# A minibinder against a Bacillales peroxiredoxin

The starting design was a 64-residue, three-helix minibinder that sat across a mostly helical surface of a peroxiredoxin from Bacillales. All structures and binding outcomes here were computed, and none was measured in an assay.

Target sequence: MKAPDFSLRDMFNSNKTRSLSDYKGKAVLLTFWVSWCPDCQRDLANKEQLYRAMQTDNLEVLMINVPGREHKNEAAEKYYQENKFSFPSLFDNGTEMYDAYRCMSVPSTFLLNKEHEIVERFNDKASFQQMVSRIGQVLSE

Starting binder: MTERERIIARFLSNFSLPSQKRMLRHLEAAEAGFSNFDILDDSTKEFILAMIKYLREQIAKAAQ

Here is the predicted structure of the unmutated complex.
């Protein structure tokens, strides 16, 4: 199934938008998150390890904050800056892409192949090992 | 070879030796004291430690 395209504002550079099509030819690990959720907080820590370890032209790690599910303005930016996360995050338009990807909860992670088809979905119960295993398989194809 | 080791080997086969060296530096730094490492669950910590061990062995072999 082709992943829904988006064009969303970058959290760190308000003058920049990023679209899924900007990453054509790269696998994408895409995660929807909110700042107050303990499972999201743990997931971001896991993703930081992956991102730091996986600087490559073949994989992008990308987050989408869901402002329609946040409790306070600027909470997401503050949380991200306080924890010094190095991977990019975008802002959804309220819940627009969250709904288009049919997310049922946060965190929700989607693994996209190089053709940007959704090849795997991970919820809050997926292990780090399961994610690394699927990423390795997709990168080897 | 364990399932974990097989997963690590396949994942790392996608990365060049310079990338693996960079990866090892980052993982060792995380294990040594990053606050974000402290909130990881035990199974994730165990996987990362196994990955560090595997990387050290691969890099040592390449240096011979």
């Amino acid at each position: 199934m082709k992943a829904p395209d988006f064009s969303l504002r970058d959290m760190f550079n308000s003058n920049k938008t990023r679209s899924l099509s900007d990453y054509k030819g790269k696998a994408v690990l895409l995660t929807f998150w909110v700042s107050w959720c303990p499972d999201c907080q743990r997931d971001l820590a896991n993703k930081e390890q992956l991102y730091r370890a996986m600087q490559t032209d073949n994989l992008e790690v990308l987050m989408i904050n869901v402002p329609g599910r946040e409790h306070k303005n600027e909470a997401a930016e503050k949380y991200y800056q306080e924890n010094k996360f190095s991977f990019p995050s975008l802002f959804d338009n309220g819940t627009e892409m969250y709904d288009a990807y049919r997310c049922m909860s946060v965190p929700s992670t989607f693994l996209l192949n190089k053709e940007h088809e959704i090849v795997e979905r991970f919820n809050d119960k997926a292990s780090f090992q399961q994610m690394v295993s699927r990423i390795g398989q997709v990168l080897s194809e | 070879m364990t399932e974990r080791e097989r997963i690590i080997a396949r994942f790392l086969s996608n990365f060049s030796l310079p990338s693996q060296k960079r990866m090892l530096r980052h993982l060792e730094a995380a294990e040594a004291g990053f606050s974000n490492f402290d909130i990881l669950d035990d199974s994730t910590k165990e996987f990362i430690l196994a990955m560090i061990k595997y990387l050290r062995e691969q890099i040592a072999k390449a240096a011979q």

The binder's first helix lay along the target's C-terminal helix, with Phe11 and the nearby loop residue Phe15 reaching target Met54. Helix 2 crossed target Arg52 and Ala53, the following loop rested near target Ala45, and helix 3 covered target Phe128. Residues not labelled as the target's belong to the binder. Each mutant was made from, and compared with, the best design so far, called the baseline.

## Contacts from the binder's helices

The first mutant was p.Met23Pro/p.Leu27Trp, in helix 2. Met23 had rested on target Ala53, while Leu27 had grazed target Gln49 and Ala53. With these edits, binding was predicted to be far poorer. No reliable model of the complex emerged. Proline may have disrupted the helix, though the bulk of tryptophan could also have contributed.

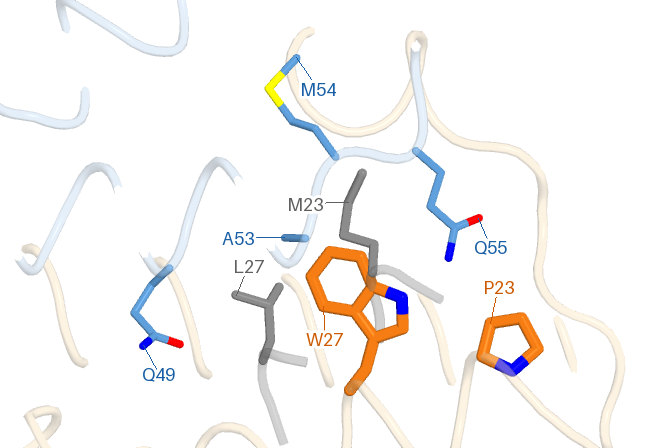
The p.Met23Pro/p.Leu27Trp edits, with old side chains in gray, new ones in orange, and target Gln49, Ala53, Met54 and Gln55 in blue. Only one of the repeated predictions is pictured each time, with dashes for its possible hydrogen bonds; the description keeps to bonds found in a majority of the models.

Next came p.Asn14Ser/p.Phe47Ile. Asn14, in helix 1, had hydrogen-bonded to target Gly136 and Ser140, and Phe47, in helix 3, had lain against target Phe128, Gln129 and Val132. The complex was expected to form far less readily. Ser14 made none of those hydrogen bonds, and Ile47 no longer reached target Val132. Both side chains were probably too short, but their effects could not be separated.

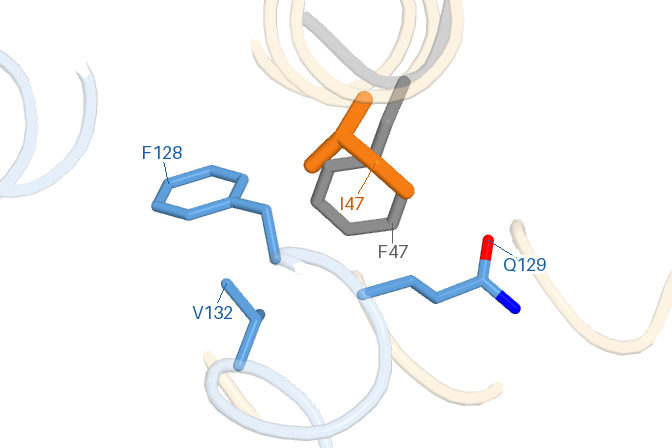
The p.Phe47Ile edit beside target Phe128, Gln129 and Val132.

In p.Phe34Tyr/p.Phe47Tyr, a hydroxyl was added to loop residue Phe34, which had no lasting target contact, and to Phe47, on target Phe128, Gln129 and Val132. Computed affinity went down sharply. Tyr47 kept the same partners and Tyr34 remained unengaged, while Phe15 lost target Leu139. The contacts explained little, although burying a hydroxyl at position 47 may have been costly.

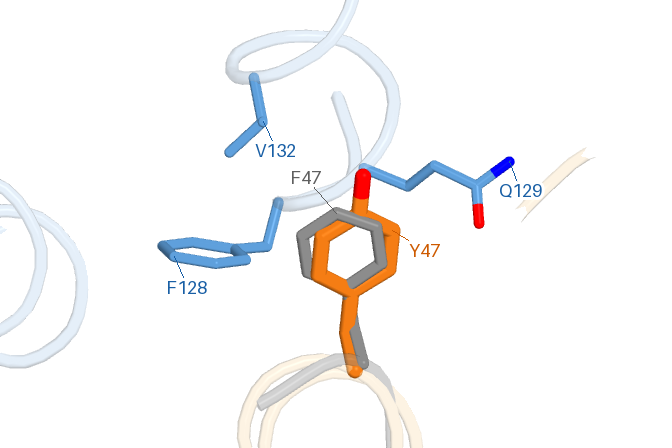
The p.Phe47Tyr edit with target Phe128, Gln129 and Val132.

The p.His26Ser/p.Ser35Tyr mutant changed a helix 2 histidine that leaned on target Arg52 and a loop serine with no steady partner. In silico, the pair raised affinity, and it became the baseline. Ser26 stayed against target Arg52 and hydrogen-bonded to its backbone. Tyr35 settled on target Glu48 and Arg52, with its own backbone bonded to target Gln49. Neighboring Asn36 gained hydrogen bonds to target Glu48 and Asn83. The newly engaged loop plausibly outweighed the loss of a bond between Arg22 and target Gln55, though neither edit was tested alone.

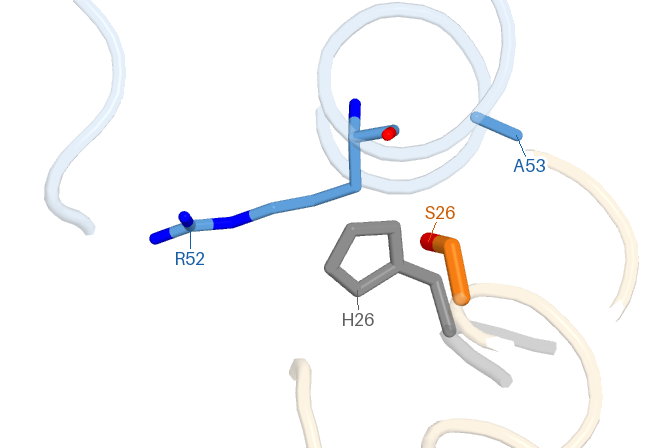
The p.His26Ser edit next to target Arg52 and Ala53.

## Nonpolar side chains across the interface

The p.Ile7Tyr/p.Ile39Val edits replaced Ile7, which met target Gln129 and Ser133 from helix 1, and loop residue Ile39, which covered target Ala45. For this variant, the modelled interface bound far worse. The binder could not be placed with confidence. Tyrosine may have crowded the target helix, or the shorter valine may have loosened the loop.

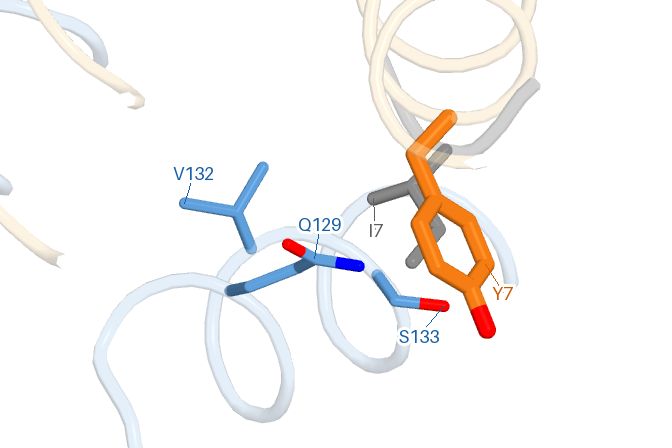
The p.Ile7Tyr edit near target Gln129, Val132 and Ser133.

In p.Leu27Met/p.Leu40Asp, the first leucine had touched target Ala53, and the second had reached from the loop to target Ala45, Asn46 and Gln49. Predicted binding was much poorer once these edits were made. The binder shifted, Met27 moved onto target Gln49, and Asp40 only brushed target Arg42 and Asn46. Ser26 and Tyr35 both stopped packing against target Arg52. A short, charged side chain was probably a poor substitute for Leu40, though Met27 may have shared the blame.

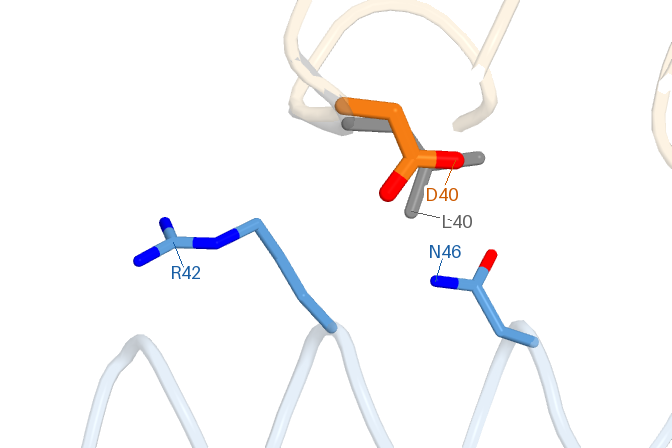
The p.Leu40Asp edit with target Arg42 and Asn46, the old binder overlaid on the new pose.

The p.Arg4Phe/p.Leu27Pro/p.Thr44Tyr/p.Phe47Met mutant involved every helix. Arg4 had skimmed target Gln129, Leu27 had sat on target Ala53, and Thr44 and Phe47 had shared target Phe128. The complex was predicted to form much less readily. No dependable arrangement was found. Proline in helix 2 and altered packing around target Phe128 were both plausible causes.

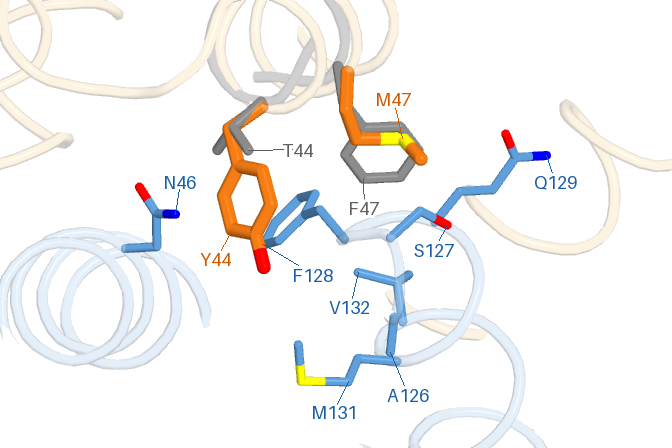
The p.Thr44Tyr/p.Phe47Met edits among target residues including Asn46, Phe128, Gln129 and Val132.

With p.Phe11Trp/p.Phe47Leu, both phenylalanines bordering target Val132 changed. Phe11 had also contacted target Met54 and Ile135, and Phe47 target Phe128 and Gln129. Predicted affinity fell steeply. The binder's position became uncertain. Both replacements were hydrophobic, which suggested that this patch was sensitive to size and shape as well as polarity.

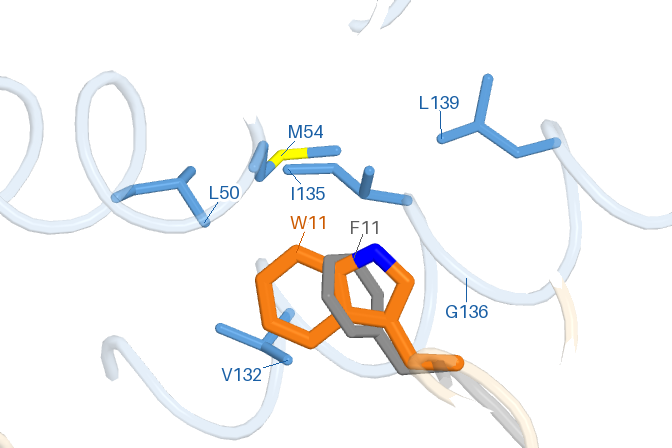
The p.Phe11Trp edit amid target Leu50, Met54, Val132, Ile135, Gly136 and Leu139.

## Helix 1 and the long loop

The p.Arg10Asn/p.Tyr35Phe mutant altered Arg10, loosely touching target Gly136, Gln137 and Ser140 from helix 1, and Tyr35, lying on target Glu48 and Arg52. In silico, the edits lowered affinity greatly. Asn10 was as loosely engaged as arginine had been. Phe35 kept target Gln49 and Arg52 but lost target Glu48, to which Asn36 also stopped bonding. The tyrosine hydroxyl may therefore have helped seat the loop against that glutamate.

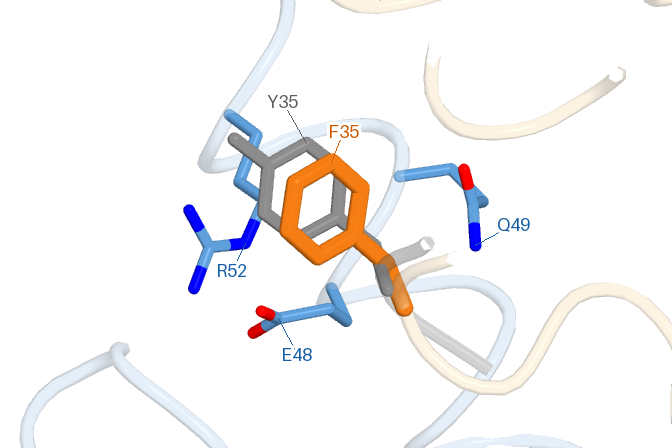
The p.Tyr35Phe edit alongside target Glu48, Gln49 and Arg52.

The p.Arg10His/p.Ala30Gly mutant changed the same loosely held arginine, along with a helix 2 alanine that grazed target Gln49. This variant's interface was predicted to bind better, and it became the baseline. His10 rested on target Gln137 and hydrogen-bonded to target Ser140. Gly30 still made only light contact, but new hydrogen bonds joined the Phe34 backbone to target Gln49 and Ser26 to the backbone of target Ala53. Phe11 traded target Ile135 for target Leu50. The compact polar ring of histidine seemed to suit its site, and glycine may have let the loop settle closer.

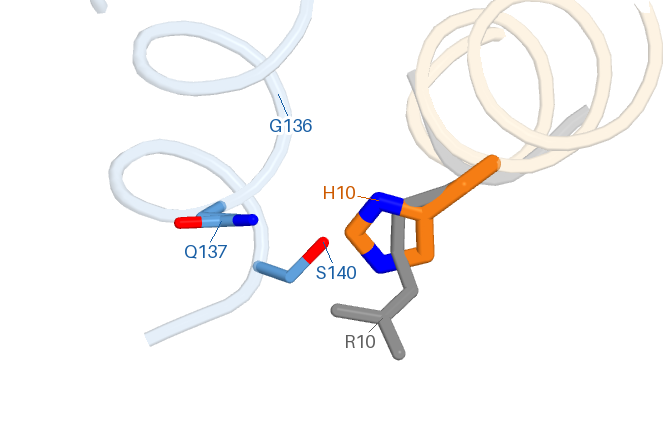
The p.Arg10His edit facing target Gly136, Gln137 and Ser140.

Then came p.Phe11Met/p.Gly30Thr/p.Asn36Tyr/p.Phe37Tyr. Phe11 had nestled among target Leu50, Met54 and Val132, Asn36 had bonded to target Asn83, and Gly30 and Phe37 had brushed target Gln49. Binding was expected to be far poorer with these edits. No trustworthy complex was obtained. Losing the Phe11 ring could have been responsible, as could the added bulk in and near the loop.

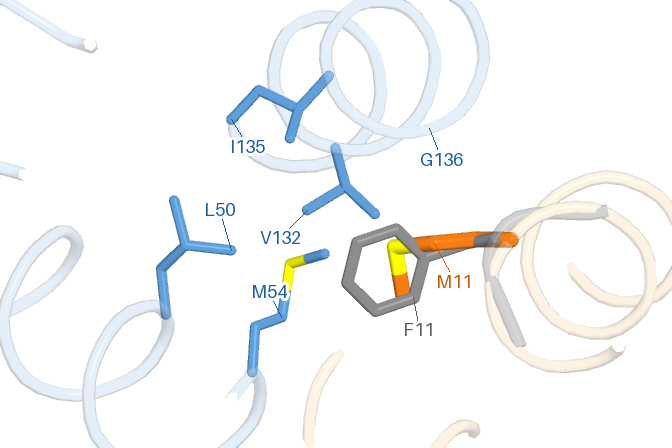
The p.Phe11Met edit surrounded by target Leu50, Met54, Val132, Ile135 and Gly136.

In p.Leu27Phe/p.Ile39Leu, Leu27 had contacted target Ala53, and Ile39 target Gln41, Arg42 and Ala45. The modelled complex formed about as readily as before, so the baseline stayed. Phe27 retained target Ala53, whereas Leu39 kept only target Ala45. Elsewhere, Asn36 regained its bond to target Glu48 and Phe34 lost its bond to target Gln49, so gains and losses may have cancelled.

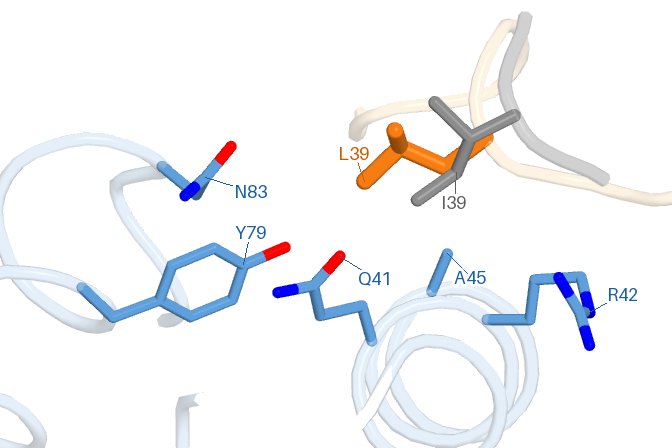
The p.Ile39Leu edit with target Gln41, Arg42, Ala45, Tyr79 and Asn83.

## Along the target helix from Glu48 to Met54

The p.Gly30Met/p.Tyr35Asp mutant replaced Gly30, just within reach of target Gln49, and Tyr35, which bonded to that glutamine and lay on target Arg52. Computed affinity went down by a wide margin. Met30 pressed against target Gln49, but Asp35 held no steady contact, and the Ser26 and Phe34 hydrogen bonds to target Ala53 and Gln49 disappeared. Aspartate formed no lasting salt bridge with target Arg52, suggesting that a broad ring suited this site better than an opposite charge.

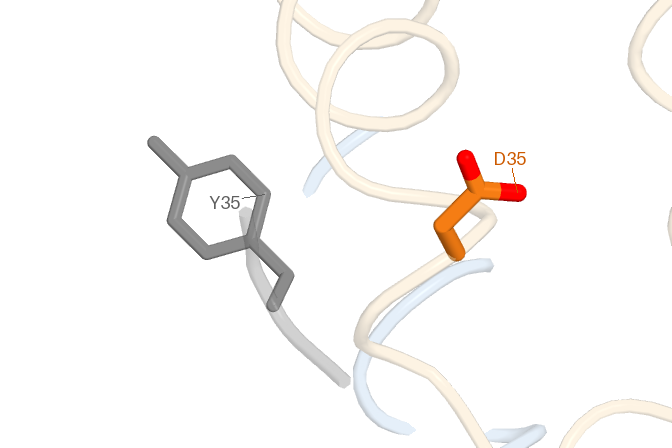
The p.Tyr35Asp edit, with the old binder overlaid on the new pose and no target residue near enough to draw.

In p.Glu3Lys/p.Tyr35Arg, positive charges replaced Glu3, which skimmed target Gln129 from helix 1, and Tyr35, on target Gln49 and Arg52. In silico, this lowered affinity. Lys3 remained peripheral, while Arg35 merely grazed target Gln49, and Ser26, Phe34 and Asn36 lost hydrogen bonds to the target. Removing the ring probably unseated the loop again, perhaps aided by repulsion from target Arg52.

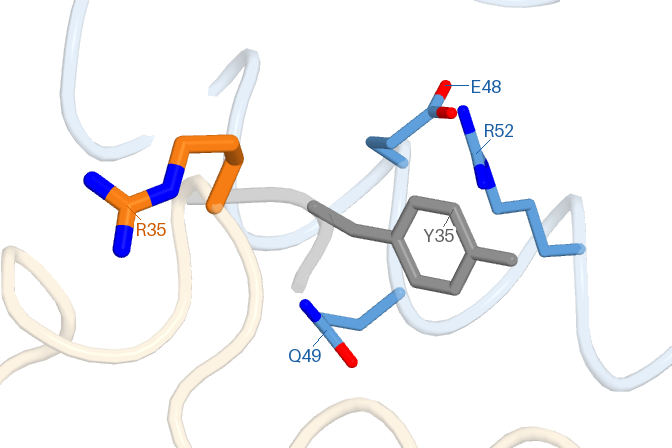
The p.Tyr35Arg edit near target Glu48, Gln49 and Arg52.

The p.Phe15Leu/p.Phe34Lys edits removed a ring from each loop. Phe15 had bridged target Met54 and Leu139, and the Phe34 backbone had bonded to target Gln49. The variant was predicted to bind worse. Leu15 scarcely reached target Met54, and Lys34 had no stable partner. Leucine was likely too small to span the gap, although the lost backbone bond could also have mattered.

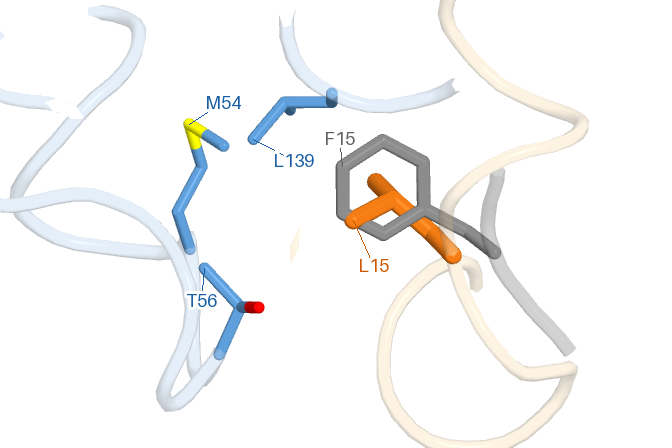
The p.Phe15Leu edit beside target Met54, Thr56 and Leu139.

In p.Leu27Phe/p.Asn36Gly/p.Phe37Trp/p.Gln58Glu, Leu27 had rested on target Ala53, Asn36 had bonded to target Asn83, Phe37 had brushed target Gln49, and Gln58 in helix 3 had no steady contact. With these edits, binding was predicted to be better, and all were kept. Phe27 stayed on target Ala53, Gly36 lightly touched target Ala45 and Gln49, Trp37 still only brushed target Gln49, and Glu58 remained unengaged. These contacts did not explain the gain. Phe27 had earlier appeared in a neutral mutant, so a change in loop shape was one possibility, but no edit was isolated.

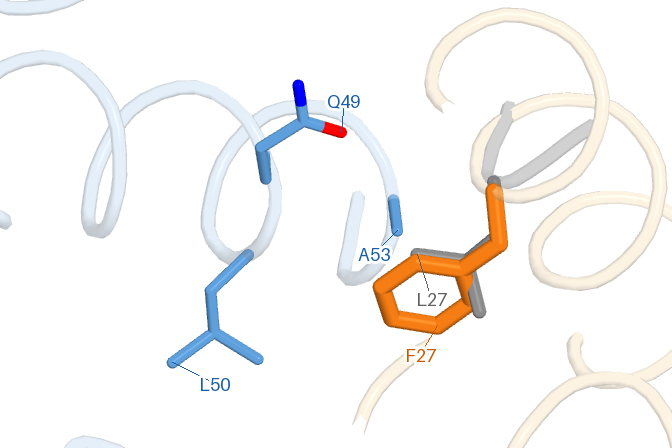
The p.Leu27Phe edit next to target Gln49, Leu50 and Ala53.

## The whole interface

That mutant was the best design overall, with a confidently modelled interface and far better predicted binding than the start. It carried p.Arg10His/p.His26Ser/p.Leu27Phe/p.Ala30Gly/p.Ser35Tyr/p.Asn36Gly/p.Phe37Trp/p.Gln58Glu.

Final binder: MTERERIIAHFLSNFSLPSQKRMLRSFEAGEAGFYGWDILDDSTKEFILAMIKYLREEIAKAAQ

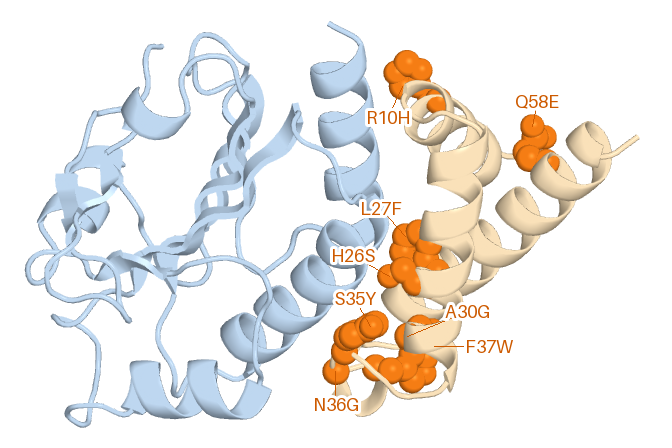
The final complex, with the target in pale blue, the binder in pale orange and side chains that differ from the start as orange spheres.

The predictions favored a binder that kept Phe11, Phe15 and Phe47 on the hydrophobic surface formed by target Leu50, Met54, Phe128, Val132 and Leu139. Around that core they favored compact hydrogen-bonding residues: His10 and Asn14 toward target Ser140, and Ser26 toward the backbone of target Ala53. The long loop fared best with Tyr35 across target Glu48 and Arg52, backbone bonds to target Gln49, and aliphatic residues at positions 39 and 40 over target Ala45. Position 27 accepted leucine or phenylalanine, and the better designs had a small residue at position 30.

The predictions disfavored proline in helix 2, aspartate at position 40, a shortened Asn14, tyrosine at position 7, and every tested replacement of Tyr35 or the core phenylalanines, even conservative ones. Because every mutant combined edits, these preferences for individual positions remained inferences.